Mutating a Minibinder Against the Flagellar Protein FlgN

The target was FlgN from a Deltaproteobacteria bacterium: MSNLLELYREQIRLLEELLELLRRDAQIIKSGSVEALDELIESNKKKETLALKVKVIEEEKRRLEADQGQAEEFEDRIRAIVQEIAQQGERNRVMLEGSLSLVRAMLGVLLPPQAYTPQGRPLSEILSRSRGKY

The starting design was a 94-residue minibinder: MIKLNKKLVEKLGEKEYKKILKELLEAGYSPESIEFILQFLDVLLNFLKKDDIELIVEVFIALKKKGKSDKEIKEIFKKAFKEALKLNLKNSSN

The two are predicted to dock like this:
Amino acid sequence: MSNLLELYREQIRLLEELLELLRRDAQIIKSGSVEALDELIESNKKKETLALKVKVIEEEKRRLEADQGQAEEFEDRIRAIVQEIAQQGERNRVMLEGSLSLVRAMLGVLLPPQAYTPQGRPLSEILSRSRGKY
Amino acid sequence: MIKLNKKLVEKLGEKEYKKILKELLEAGYSPESIEFILQFLDVLLNFLKKDDIELIVEVFIALKKKGKSDKEIKEIFKKAFKEALKLNLKNSSN
């Protein structure tokens, strides 16, 4: 019983930390700083560690069969945090997706003299039209 | 030794992932530099299609074959990423 409550509290704490990292990712993306890539790489490492810890907690919760008290309130709060995580992740995705077409264009300039498709069109033209969405 | 990037394996498949590692090693990248390249791809992974990943890898290989150092290449990509963020945010949000 108390061990299960401790697992719920730890899971909530880890999920809140994950959400905070995603909110910080949004600020890193908006900053446009030269350090942005390094900061996002470090954030991804932290998020992976947190996600693994949450997975371990969920496995331990499944092994414990205590169904009394405040479990429903914890599950409701966990569900709400997970929904916020998904929403923040989608906002971050939208911000980064637009940047990808520009990254492709900048990197395309760095390629050796134009590579062509079998149809004879320059590869850089294909990058600007189709792979990053119109 | 280069750590296995499980997210990239899931996205690309094991065969393509190993092909990319082999190509980067053959181009002359150090294991540490390959780790950076995989981490860069991981930042964009949810937004990249397989063809996009292959193209980015080709750029890394081309820069190395032009004789640029691992450090120079890392800085080129960091600056390109920064500039793309700035231009995209100005174009989309104003």

The site was largely helical, spanning two stretches of the target, roughly I29 to E48 and R93 to L111, with further contacts nearer its C-terminus. It combined nonpolar side chains with charged ones. All structures and binding effects here were computed, not measured, and may be mistaken.

Every mutation was in the binder. Each variant was built on, and compared with, the current lead, initially the starting design.

1. D42F + N88D changed two helices. D42 lay near the like-charged target E48, while N88 hydrogen-bonded to target S99 and the backbone of target M95. The variant's predicted grip was looser than before, and no reliable bound structure emerged. Aspartate lacks asparagine's hydrogen-bond donor, which may have mattered, but D42F could also have been responsible.

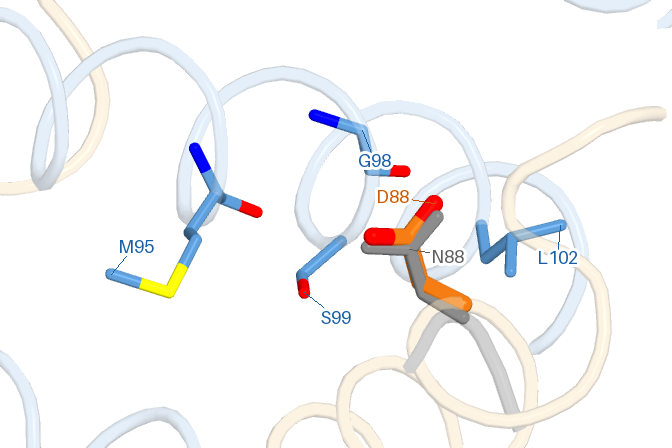
N88D beside target M95, G98, S99 and L102, with the old side chain gray, the new one orange and target residues blue. Only one of the repeated predictions is pictured each time, with dashes for its possible hydrogen bonds; some don't hold up in repeat predictions, and the text doesn't count them.

2. F81L replaced a ring in the binder's fifth helix that rested against target A36, L37 and L40. The predicted call: far worse. The binder could not be placed with confidence. Leucine is also nonpolar, so this patch probably needed the size or flat shape of phenylalanine.

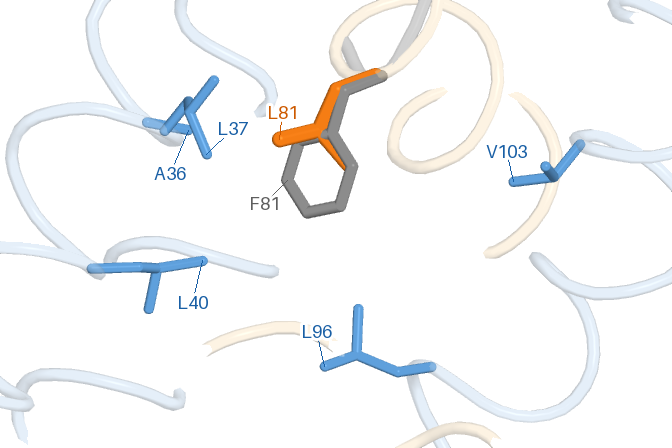
F81L among target A36, L37, L40, L96 and V103.

3. Consider L55A + L85I. L55, in the fourth helix, touched target L123 and L127, and L85, in the fifth, touched target I29 and G32. Predicted affinity was neither clearly raised nor lowered. A55 kept only target L127 and I85 only target I29, suggesting that nonpolar replacements retained enough of the packing. The lead stayed the same.

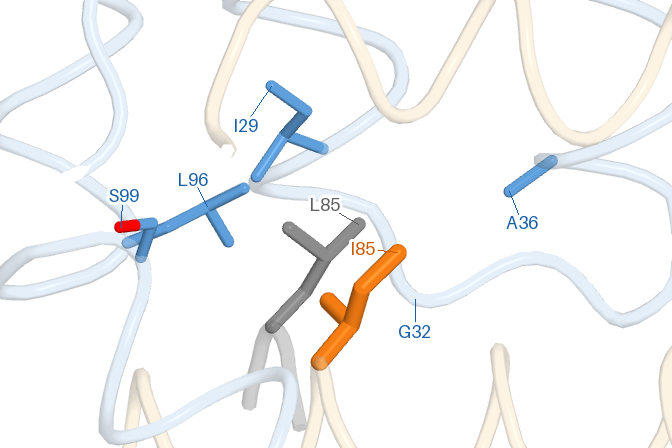
L85I near target I29, G32, A36, L96 and S99.

4. L85Q put an amide in place of the leucine against target I29 and G32. Following this mutation, the complex showed impaired binding in the model, and its arrangement became uncertain. A polar group probably gave up water here without finding a good partner.

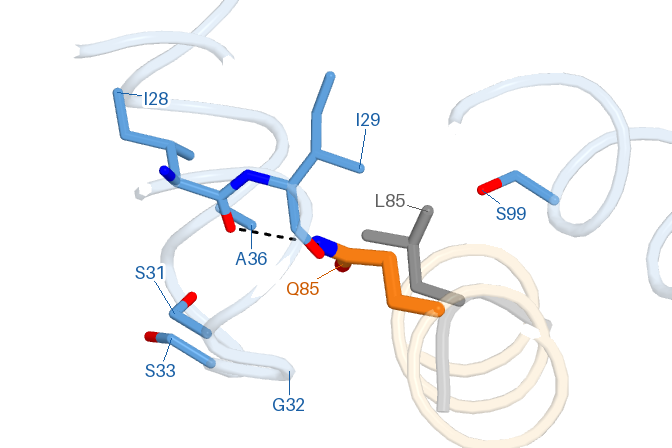
L85Q near target I29, G32, S33, A36 and S99.

5. K7R altered a first-helix lysine that formed a salt bridge with target E48. The variant's expected grip was about as tight as before. R7 made no lasting contact with the target, so the bridge apparently contributed little. The mutation was not kept.

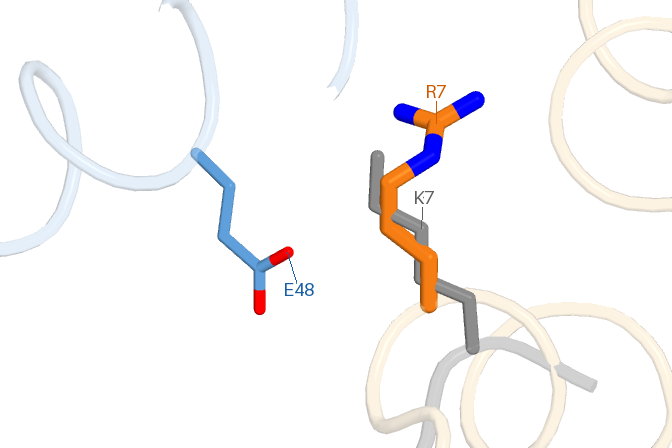
K7R beside target E48.

6. L85R introduced a long, positive side chain where leucine met target I29 and G32. The computed call: far worse. No dependable complex was obtained. Both the bulk and the charge of arginine probably suited this snug, uncharged spot poorly.

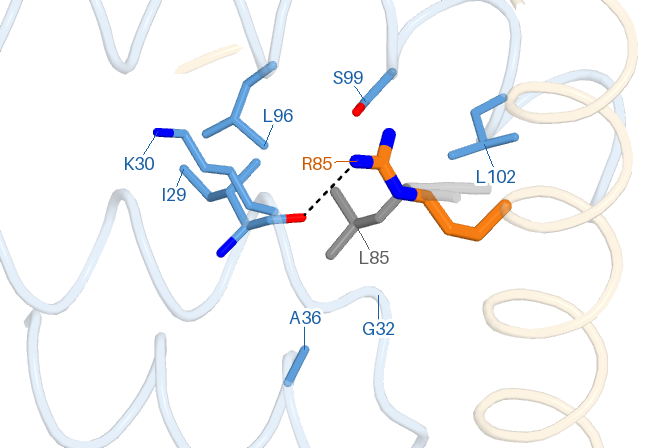
L85R near target I29, K30, G32, L96 and S99.

7. Consider K49S + L85E. K49, in a loop, only grazed target R131, while L85 again rested on target I29 and G32. Predicted affinity was lowered, and the binding geometry was unresolved. K49S was never tested alone, but the result fitted a preference for nonpolar residues at binder position 85.

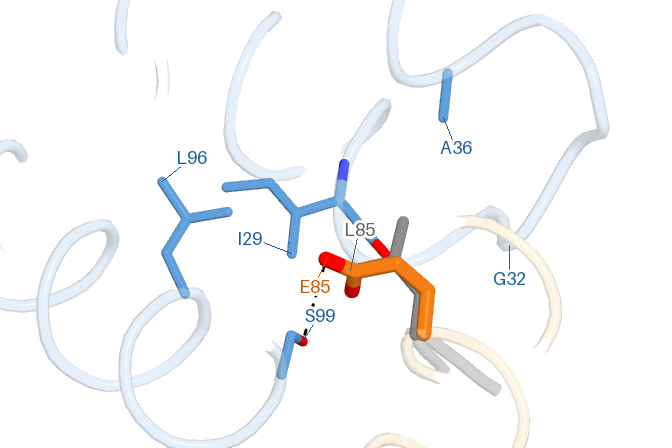
L85E near target I29, G32, A36, L96 and S99.

8. F40Y + N88V changed a third-helix ring lying on target L37 and the asparagine bonded to target M95 and S99. Following these mutations, modelled binding was essentially unchanged, so the lead stood. The binder shifted, with Y40 still on target L37 and V88 against target I29, M95 and L96. New packing there and around target R104 may have offset the lost hydrogen bonds.

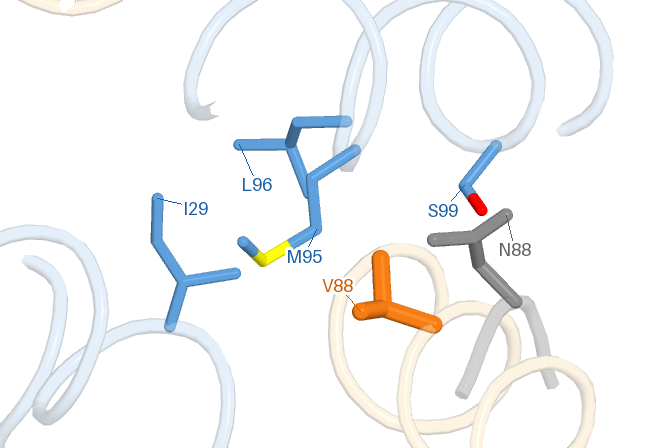
N88V near target I29, M95, L96 and S99, with the old binder superimposed on the new pose.

9. F40Y + F47E altered the same ring on target L37, along with a loop phenylalanine touching target R93, L96 and L100. The predicted grip was no tighter or looser to speak of, and neither mutation was kept. Y40 retained its contact. E47 formed a salt bridge with target R93 but left target L100 and approached the negative target E97, so gains and losses may have cancelled.

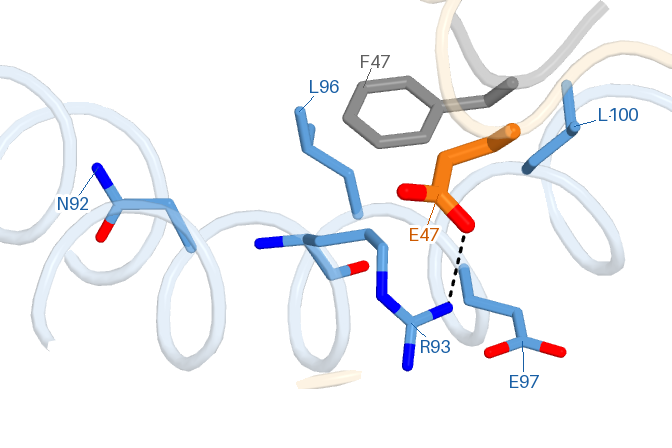
F47E beside target R93, L96, E97 and L100.

10. F40Q + F77I removed two aromatic rings, one on target L37 and the other, from the fifth helix, on target L107. The predicted call: worse. The model gave no trustworthy placement. Reduced nonpolar cover of the two leucines was a plausible cause, though the mutations' shares could not be separated.

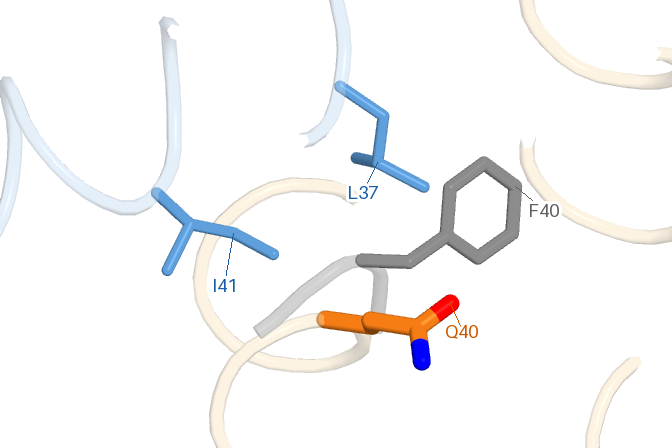
F40Q beside target L37 and I41.

11. Consider L48D + F81I. L48, in a loop, brushed target L100, and F81 covered target A36, L37 and L40. Expected affinity was lowered, with no well-defined complex. This agreed with F81L in suggesting a need for the ring, although placing aspartate near a leucine might also have hurt.

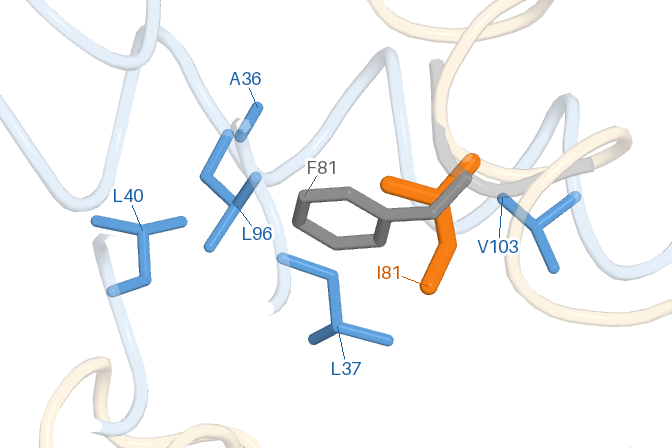
F81I among target A36, L37, L40, L96 and V103.

12. A80I enlarged a fifth-helix alanine that touched target M106. Following this mutation, the complex showed improved predicted binding, and the variant became the current lead. I80 reached target V103 as well as M106, probably filling nonpolar space that a methyl group had left open. Binder K78 also gained a salt bridge with target E35.

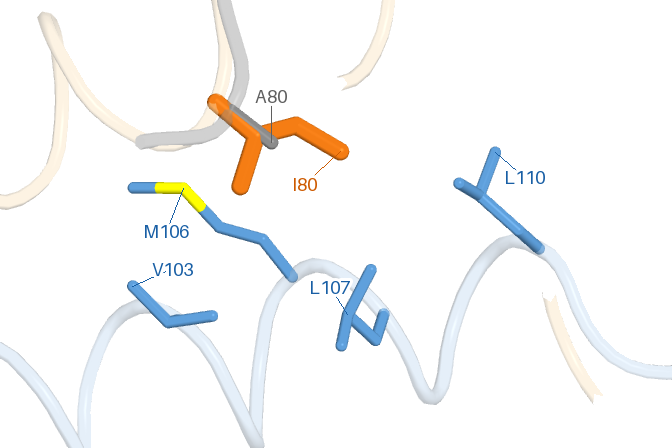
A80I beside target V103, M106, L107 and L110.

13. Q39D + F47V changed a third-helix glutamine lying on target I41 and the loop ring against target R93, L96 and L100. The modelled grip was much tighter than before, and both mutations joined A80I in the current lead. D39 stayed on target I41 and added a salt bridge with target K45. V47 kept the ring's partners and also touched target E97, while binder L44 reached target L96. The charge pair, a closer fit of the smaller side chain, or both could have accounted for the gain.

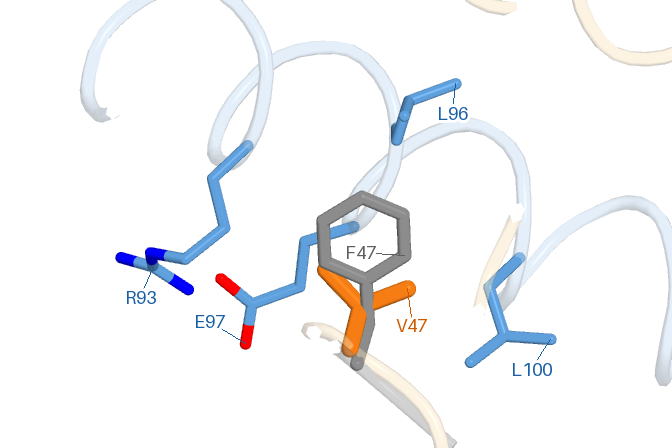
F47V beside target R93, L96, E97 and L100.

14. K7T + F36V replaced a lysine that by now had no stable target contact and a third-helix ring lying across target L37 and I41. The computed call: worse. Neither new residue engaged the target consistently, and binder L44 lost target L96. Valine was probably too short to replace the ring's packing, although K7T could have contributed.

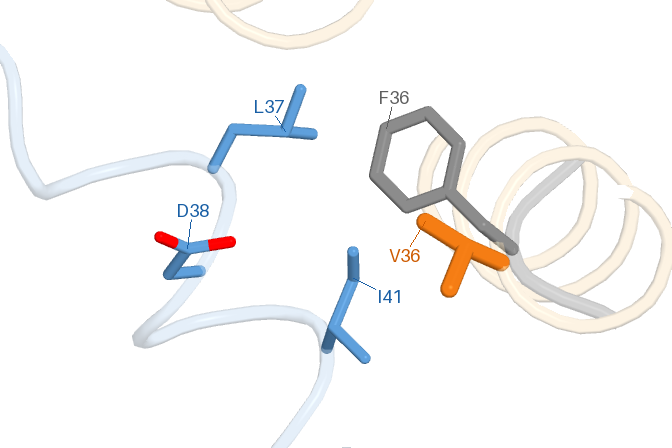
F36V near target L37, D38 and I41.

15. Consider N46S + S92F. N46, in a loop, only skimmed target R93, and S92, near the binder's C-terminus, had no regular partner. Predicted affinity was neither appreciably raised nor lowered. S46 settled against target R93 and F92 against target V94 and M95, but these contacts, perhaps too peripheral, brought no evident benefit. The lead was retained.

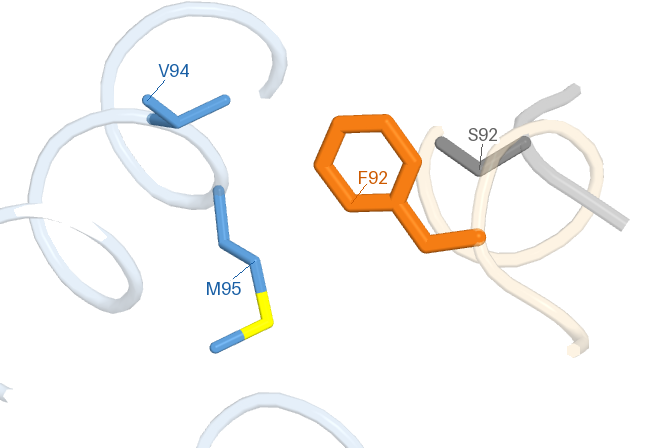
S92F beside target V94 and M95.

16. F40H + D51P replaced the ring on target L37 and a fourth-helix aspartate now just brushing target I126. Following these mutations, predicted binding was severely impaired, and no convincing complex formed. Histidine is more polar than phenylalanine, and proline restricts the backbone, so either could have disturbed the fit.

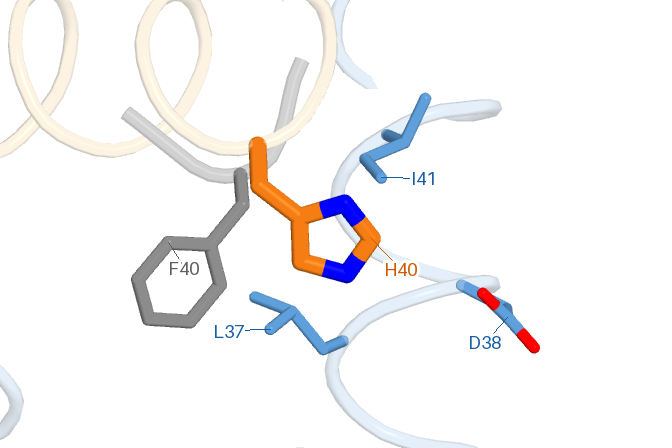
F40H near target L37, D38 and I41.

17. Y29F + S92F changed a loop tyrosine and the serine near the C-terminus, neither in sustained contact with the target. The expected grip was about the same as before, leaving the lead in place. Neither phenylalanine found a lasting partner, which probably explained the lack of effect.

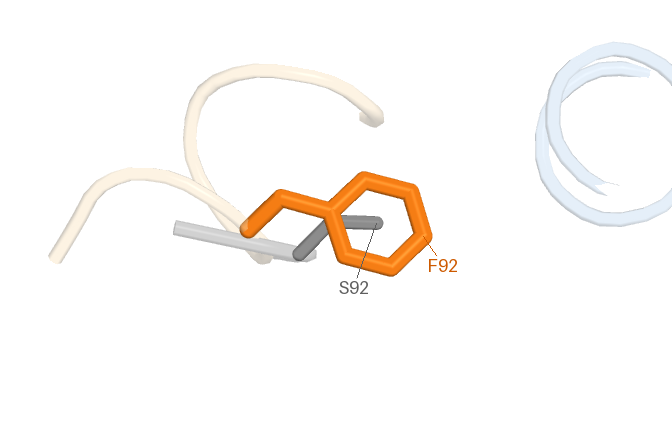
S92F, with no target residue close enough to be drawn.

18. S92F was tested alone, again replacing the unengaged serine. The predicted call: no real difference. F92 made no persistent contact, so its packing in variant 15 was evidently not a dependable feature. The mutation was not carried forward.

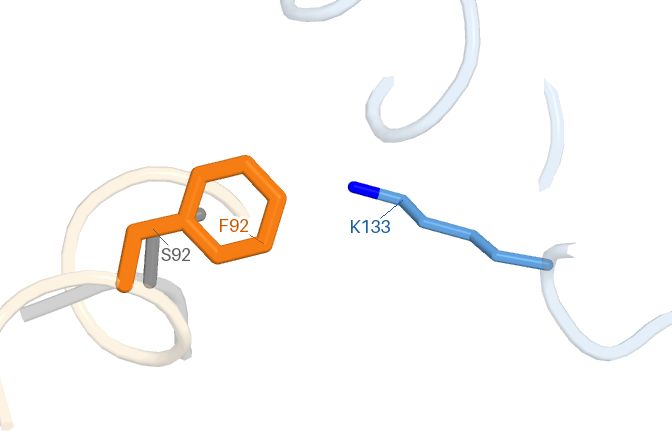
S92F with target K133.

The best design overall was variant 13, carrying Q39D + F47V + A80I. It had a confidently modelled interface and was predicted to bind far better than the starting design.

Its sequence was: MIKLNKKLVEKLGEKEYKKILKELLEAGYSPESIEFILDFLDVLLNVLKKDDIELIVEVFIALKKKGKSDKEIKEIFKKIFKEALKLNLKNSSN

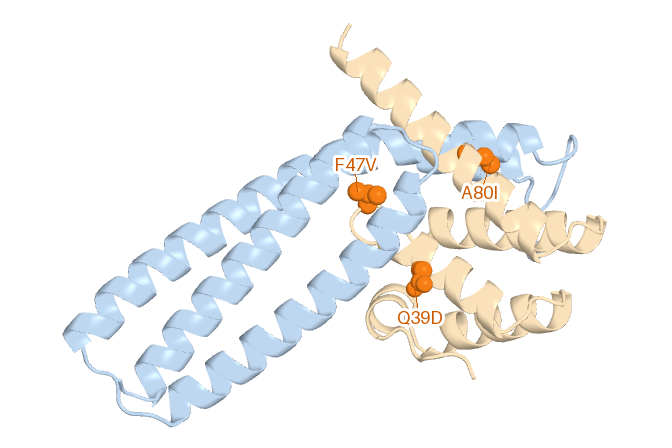
The whole final complex, with the target pale blue, the binder pale orange and the side chains that differ from the start as orange spheres.

For this target, the predictions favored broad nonpolar coverage from the binder's third and fifth helices. The clearest preferences were phenylalanine at binder position 81, over target A36, L37 and L40; leucine at 85, against target I29, with isoleucine apparently tolerated; and isoleucine over alanine at 80, against target V103 and M106. Paired mutations also suggested keeping rings at binder positions 36, 40 and 77, facing target L37, I41 and L107, with tyrosine acceptable at 40. Aspartate at 39, opposite target K45, and valine at 47, against target L96 and L100, were favored as a pair.

The predictions argued against polar or charged residues at binder position 85 and against replacing the ring at 81 with leucine or isoleucine. Less certainly, they disfavored glutamine or histidine at 40 and aspartate at 88. Arginine at 7 and phenylalanine at 92 offered no predicted gain.